# Editing a minibinder against thioredoxin

Thioredoxin target sequence: MVTLYTTPTCGTCKVAERRLDDAGIDFEKVDLTLNPVILEEIRERLGVAPGQKLQLPILGFEGELHTIVALRDIIRTAVG

Starting binder sequence: GSSSSDDAIAKALYEEFLKVVDEKGADDMMRDIGRDLYKIIKASEGEAKKIHISHMRDVIEQIKS

Predicted complex (target, then binder):
């Protein structure tokens, strides 16, 4: 299961979503503007200090959090 | 802001993106992501265009890190 953590204004998130869709990957999309507790959990796990920008998207895969640079590796693994 | 000035900024950032992808050995999907994000920037206007430009800067920094 892949989770895509997004906001509505994130263009990079839209590109990542399209790539997941094109690959036929089952994924859950989580809007962080609607999920402030999840946002704070992600910031804590990634060590992002208060006031520091959280760069999006973040991908949840196999219990870990990843940035956009891991997208191809995640897709390859999820496709099997 | 001027749409012409933002287009020049976007073009310079995309050129930097491609250079950084090559220098860091980023994968072919990252090249595709940059191309698609550049298309979104070009199709955008006003504040949305500036927001998408900032996202390309962010991806460049993520590749470098």
């Amino acid at each position: 299961m892949v989770t895509l953590y997004t906001t509505p204004t994130c263009g990079t998130c839209k590109v990542a979503e399209r790539r997941l869709d094109d690959a036929g990957i089952d994924f859950e999309k989580v809007d962080l503007t609607l999920n402030p507790v999840i946002l704070e959990e992600i910031r804590e796990r990634l060590g992002v200090a208060p006031g520091q920008k959280l760069q999006l998207p973040i991908l949840g895969f196999e219990g870990e959090l990843h940035t956009i640079v891991a997208l191809r590796d995640i897709i390859r693994t999820a496709v099997g | 802001g001027s749409s012409s000035s933002d287009d020049a900024i976007a073009k310079a950032l995309y050129e930097e993106f491609l250079k950084v992808v090559d220098e860091k050995g980023a994968d072919d999907m990252m090249r595709d992501i940059g191309r698609d994000l550049y298309k979104i920037i070009k199709a955008s206007e006003g504040e949305a265009k500036k927001i998408h430009i900032s996202h390309m800067r962010d991806v460049i920094e993520q590749i470098k890190s």

All structures and outcomes here were computed, with each verdict resting on a modelled interface rather than an experiment.

## Ile40 to Leu

Changing Ile40 to Leu, in the binder's second helix, improved the modelled interface greatly. Isoleucine had only grazed the target's Gly11 and Val15, whereas leucine settled against Gly11, although binder Ile33 lost contact with target Ile68. Glycine has no side chain, and leucine, which branches farther from the backbone than isoleucine, probably reached that exposed surface more easily. This variant became the baseline.

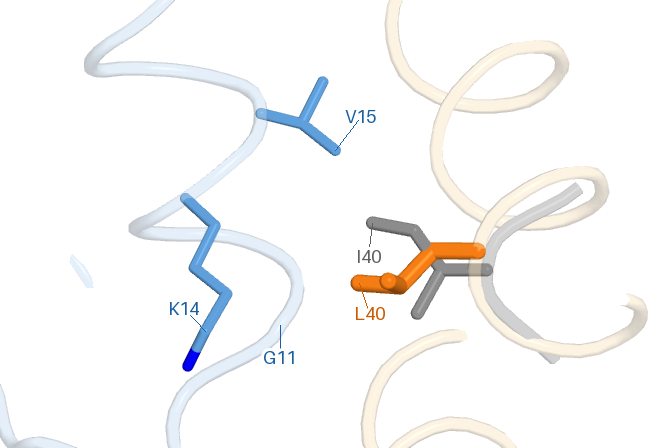
Ile40 to Leu, with the old side chain in gray, the new one in orange, and target Gly11, Lys14 and Val15 in blue. Only one of the repeated predictions is pictured each time, with dashes for its possible hydrogen bonds; only those that persist from model to model count as bonds in the text.

## Asp27 to Glu

In a binder loop, Asp27 to Glu came out far behind in the prediction. Aspartate had rested against target Arg72 and formed a salt bridge with it. Glutamate has the same charge and one more methylene, so reach may have mattered, but the variant could not be placed reliably on the target, leaving no new contacts to interpret. Asp27 stayed.

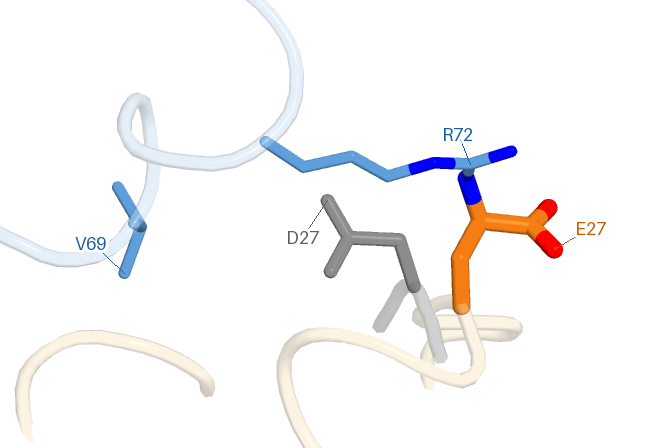
Asp27 to Glu, with target Val69 and Arg72.

## His55 to Asn

His55 to Asn, in the binder's third helix, was predicted to strengthen binding. Asparagine gave up histidine's contact with target Cys10 but preserved the hydrogen bond to the backbone of Gly11. Nearby, binder His52 now met target Gly11, and binder Ser54 hydrogen-bonded to target Lys53. The smaller side chain may have let its neighbors draw closer. The edit joined Leu40 in the baseline.

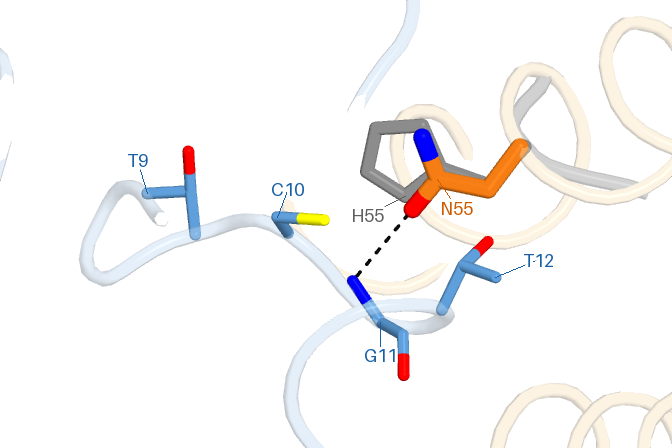
His55 to Asn beside target Thr9, Cys10, Gly11 and Thr12.

## Met30 to Leu, Leu40 to Ile, Ser54 to Asp and Asn55 to Gln

With Met30 to Leu, Leu40 to Ile, Ser54 to Asp and Asn55 to Gln combined, the modelled interface deteriorated. Leu30 only skimmed target Ile68 and Val69, where methionine had packed, and Asp54 lost serine's hydrogen bond to target Lys53. The binder's Gln55 bonded to the backbone of both target Thr9 and Gly11, and its Ile40 still touched Gly11. Undoing the earlier leucine edit may have contributed, but the four effects could not be separated. None was kept.

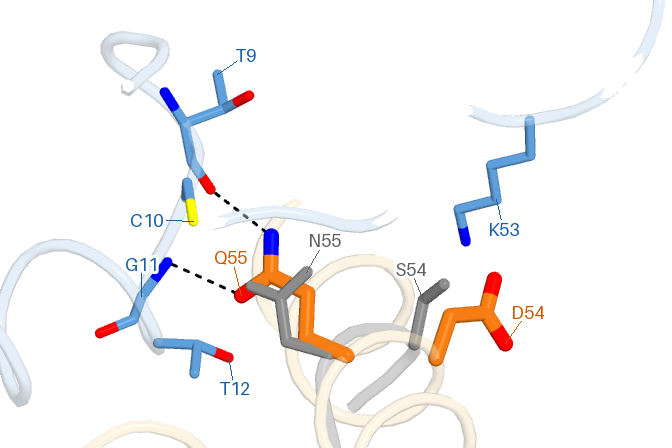
Asn55 to Gln and Ser54 to Asp, with target Thr9 through Thr12 and Lys53.

## Ala48 to Met

The prediction was essentially unchanged by Ala48 to Met in the binder's third helix. Alanine had made no lasting contact, while methionine reached target Thr9. Meanwhile, binder His52 came away from target Gly11, so the gain and loss may have cancelled. The baseline kept alanine.

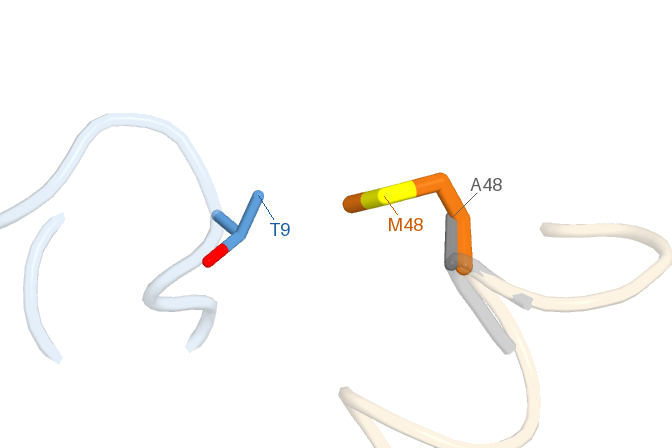
Ala48 to Met near target Thr9.

## Asp32 to Glu

Asp32 to Glu, in the binder's second helix, was computed to be neutral. Both acids lay against target Arg19 and formed a salt bridge with it, suggesting that this flexible pairing could absorb the extra length. The edit was not adopted.

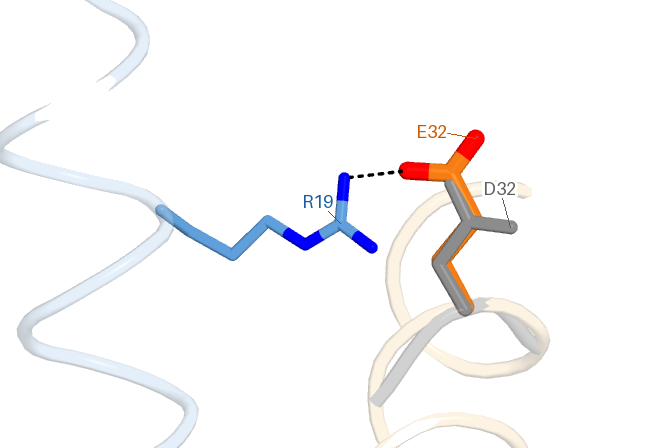
Asp32 to Glu beside target Arg19.

## Ser5 to Ala

Ser5 to Ala finished level with the baseline in the prediction. This position lay in the binder's first helix, where neither side chain made steady contact with the target, so the hydroxyl apparently offered the interface little. Serine remained.

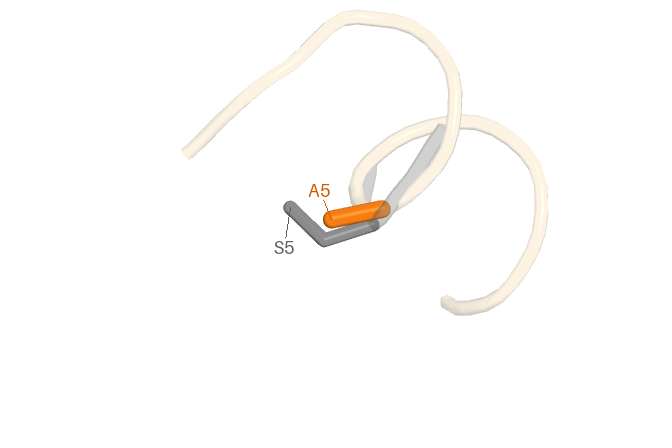
Ser5 to Ala, with no target residue near enough to be drawn.

## Asp36 to Leu

Asp36 to Leu, in the binder's second helix, was predicted to weaken binding sharply. Leucine maintained the contact with target Val15 but could not replace the salt bridge to Arg19. Binder Leu37 and His52 also left target Gly11, and binder Asp32 no longer packed against target Arg19. A nonpolar group probably fitted poorly beside the charged arginine, and renewed contact between binder Ile33 and target Ile68 did not compensate. The edit was dropped.

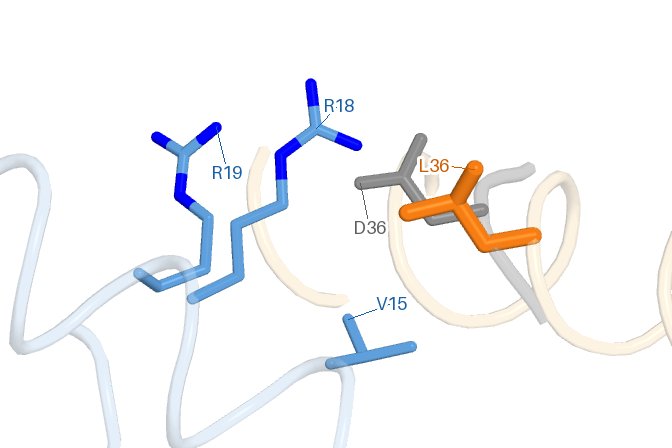
Asp36 to Leu among target Val15, Arg18 and Arg19.

## Ala26 to Gly, Asp32 to Glu, Ala48 to Met and His52 to Tyr

A variant carrying Ala26 to Gly, Asp32 to Glu, Ala48 to Met and His52 to Tyr came out ahead in the prediction. In the binder's third helix, Tyr52 took over histidine's contact with target Gly11, and Met48 reached target Thr9. Gly26, in the loop, just brushed target Arg72. Glu32 largely withdrew from target Arg19, which binder Met29 now touched, and binder Ser54 lost its hydrogen bond to target Lys53.

The edits at 32 and 48 had each been neutral alone, which pointed toward Gly26, Tyr52 or a joint effect without settling the matter. All four entered the baseline.

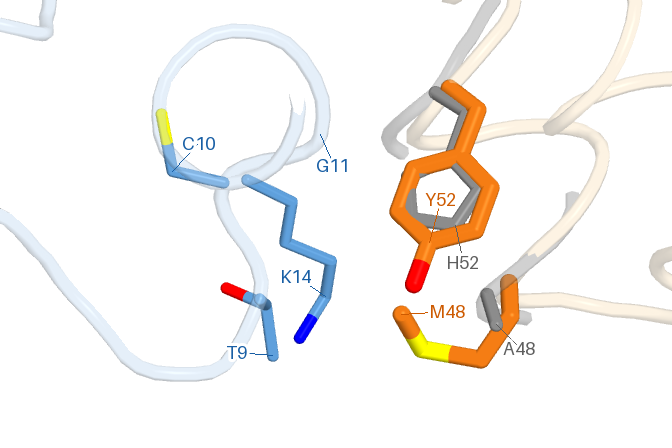
His52 to Tyr and Ala48 to Met, with target Thr9, Cys10, Gly11 and Lys14.

## Met48 to Leu

The modelled interface held steady after Met48 to Leu. Leucine leaned on target Thr9 as methionine had, so this contact seemed to accept either hydrophobic shape. The baseline retained Met48.

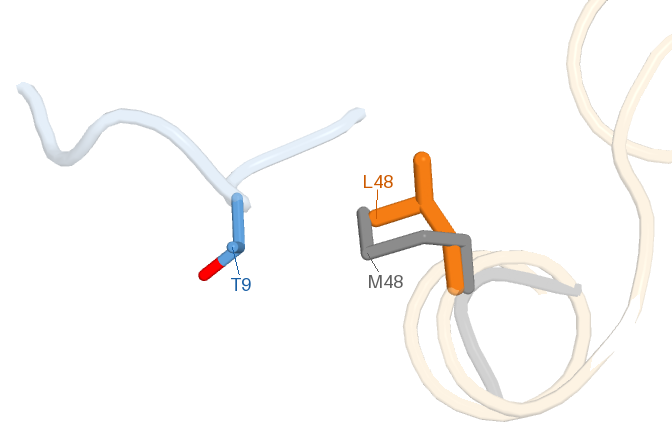
Met48 to Leu next to target Thr9.

## Tyr52 to Gln

Tyr52 to Gln was computed to be strongly unfavorable. Glutamine traded tyrosine's packing against target Gly11 for hydrogen bonds to the backbone of Thr9 and Gly11. Contacts along the binder's second helix shifted too: Ile33 and Leu37 gained some, but Asp28 lost its salt bridge to target Arg72, and Met29 and Met30 parted from target Arg19 and Val69, respectively. A broad ring over the glycine probably seated the binder better than the added hydrogen bonds did. Tyrosine was retained.

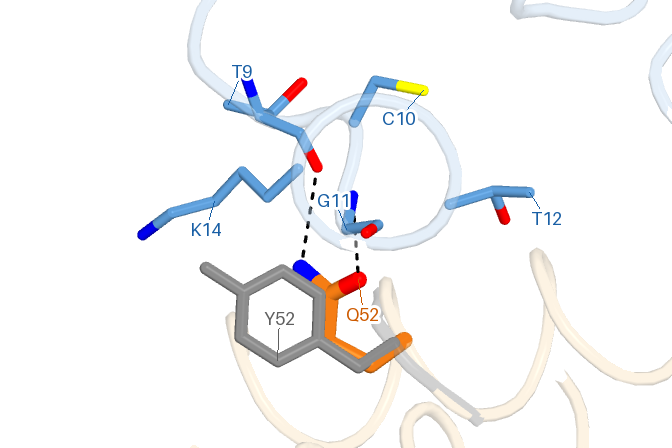
Tyr52 to Gln, with target Thr9 through Thr12 and Lys14.

## Asp27 to Trp, Met29 to Trp, Met48 to Thr and Asp58 to Asn

Together, Asp27 to Trp, Met29 to Trp, Met48 to Thr and Asp58 to Asn fell far behind in the prediction. Salt bridges vanished between binder positions 27 and 28 and target Arg72, and between position 58 and target Lys53. Trp27 lay against target Val69 instead, Trp29 held target Leu71 and Arg72 but missed Arg19 and Ile75, and Thr48 lost target Thr9. Binder Glu32 and Ile33 picked up contacts with target Arg19. Lost charge pairing was a plausible cause, though no single edit could be blamed. The baseline stood.

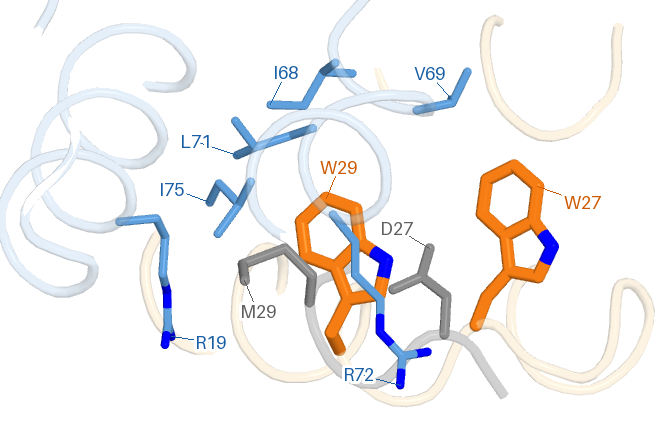
Met29 to Trp and Asp27 to Trp, with target Arg19, Val69, Leu71, Arg72 and Ile75.

## Asp28 to Glu

Predicted binding hardly moved with Asp28 to Glu, at the start of the binder's second helix. Aspartate's salt bridge with target Arg72 gave way to a glancing contact. That bridge seemed dispensable, perhaps because binder Asp27 still paired with the same arginine. The edit was not carried forward.

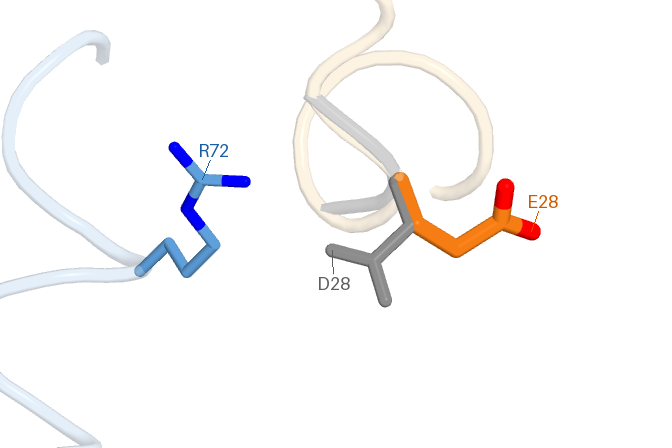
Asp28 to Glu beside target Arg72.

## Met29 to Val

Met29 to Val, in the binder's second helix, made no appreciable difference to the prediction. The shorter valine kept target Leu71 and Arg72 but no longer reached Arg19 or Ile75, and binder Met30 lost target Val69. Binder Ile33 moved against target Arg19, possibly offsetting those losses. Methionine stayed in the baseline.

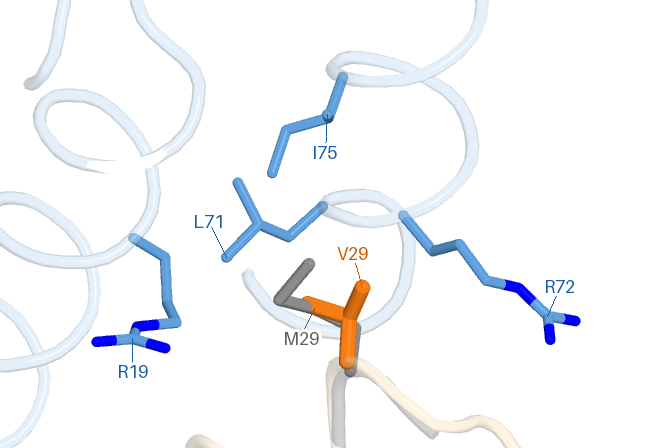
Met29 to Val among target Arg19, Leu71, Arg72 and Ile75.

## Asp27 to Leu, Asp28 to Glu, Met30 to Glu and Asp36 to Ser

The modelled interface deteriorated severely under Asp27 to Leu, Asp28 to Glu, Met30 to Glu and Asp36 to Ser. The binder took up a different position, with Leu27 on target Pro50, Glu28 against target Lys53 and Gln55, Glu30 paired with target Arg43, and Ser36 hydrogen-bonded to target Thr9. Removing acids that had faced the target's Arg72 and Arg19, while offering a charge to its hydrophobic Ile68 and Val69, probably made the original arrangement less favorable. The variant was discarded.

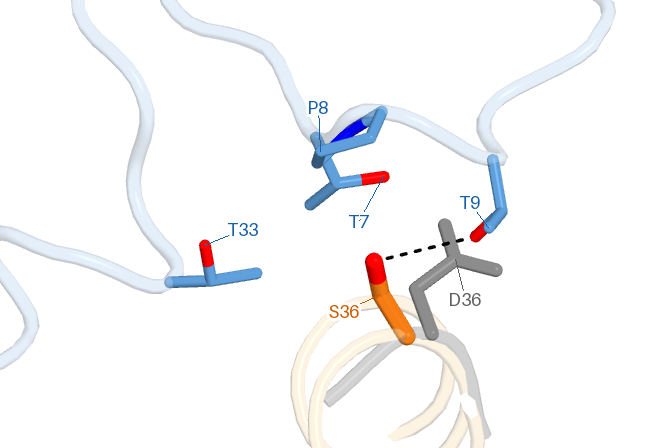
Asp36 to Ser, with the old binder overlaid on the new pose, near target Thr7, Pro8, Thr9 and Thr33.

## Asp27 to Tyr

Asp27 to Tyr was predicted to weaken binding. Tyrosine found no stable partner, and target Arg72 lost its salt bridges to both binder positions 27 and 28. Packing shifted elsewhere, including a new contact between binder Tyr52 and target Lys14, without making up the difference. Taken with the glutamate result, this suggested that the loop position needed both a negative charge and a short side chain. Asp27 again remained.

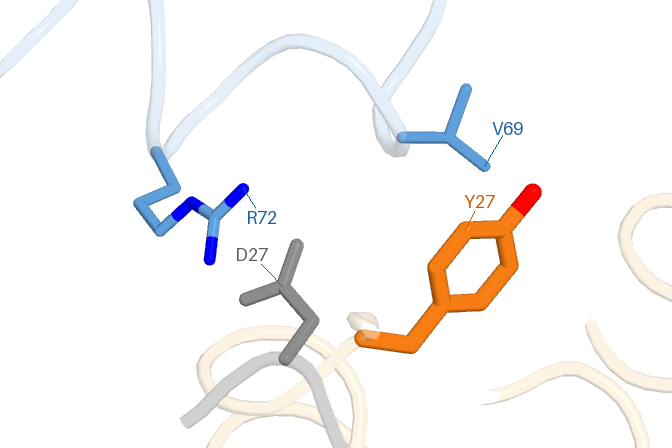
Asp27 to Tyr, with target Val69 and Arg72.

## Met29 to Glu

Met29 to Glu came out about even in the prediction. Glutamate lost target Leu71, still lay along Arg72 and Ile75, and formed a salt bridge with Arg19. Binder Asp36 lost its own bridge to that arginine, so one acid may simply have stood in for another. The baseline did not change.

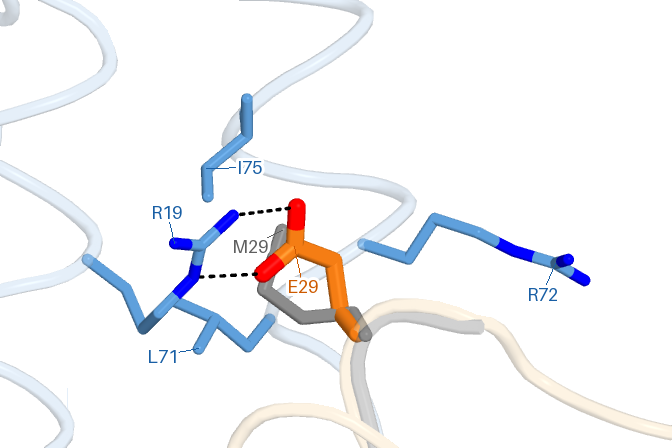
Met29 to Glu among target Arg19, Leu71, Arg72 and Ile75.

## The final design

The best design was the baseline carrying Ala26 to Gly, Asp32 to Glu, Ile40 to Leu, Ala48 to Met, His52 to Tyr and His55 to Asn. It came out far ahead of the starting binder in the prediction, and its interface was modelled with confidence.

Final binder sequence: GSSSSDDAIAKALYEEFLKVVDEKGGDDMMREIGRDLYKLIKASEGEMKKIYISNMRDVIEQIKS

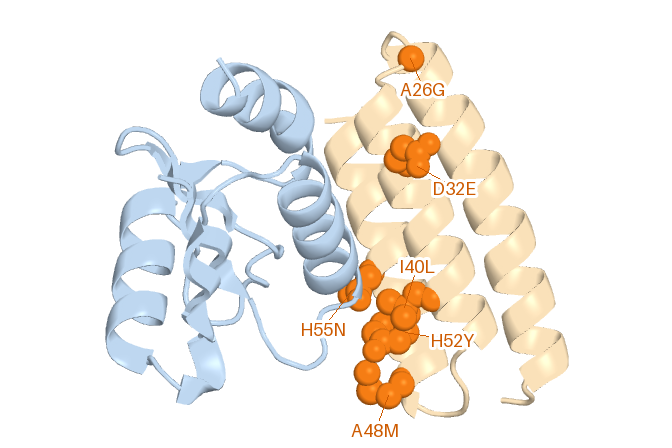
The whole final complex, with the target in pale blue, the binder in pale orange, and side chains that differ from the start as orange spheres.

## What thioredoxin wants from a binder

The predictions favored a close fit around target Gly11. The binder supplied it with leucines at 37 and 40, an aromatic ring at 52, and a compact asparagine at 55 that hydrogen-bonded to the target backbone. Shape appeared to matter here, since isoleucine at 40 and glutamine at 52 both fared much worse.

They also favored acids facing the target's arginines, above all binder Asp27 at target Arg72 and binder Asp36 at target Arg19. Binder Met30 covered the target's hydrophobic Ile68 and Val69, and binder Asp58 paired with target Lys53, although neither was edited alone and their individual importance remained uncertain.

Other binder positions were more forgiving. Either acid served at 28 and 32, methionine, valine or glutamate at 29, and methionine or leucine at 48. The predictions argued against lengthening or neutralizing Asp27, placing a hydrophobic side chain at 36, or giving up the ring at 52 in exchange for extra hydrogen bonds.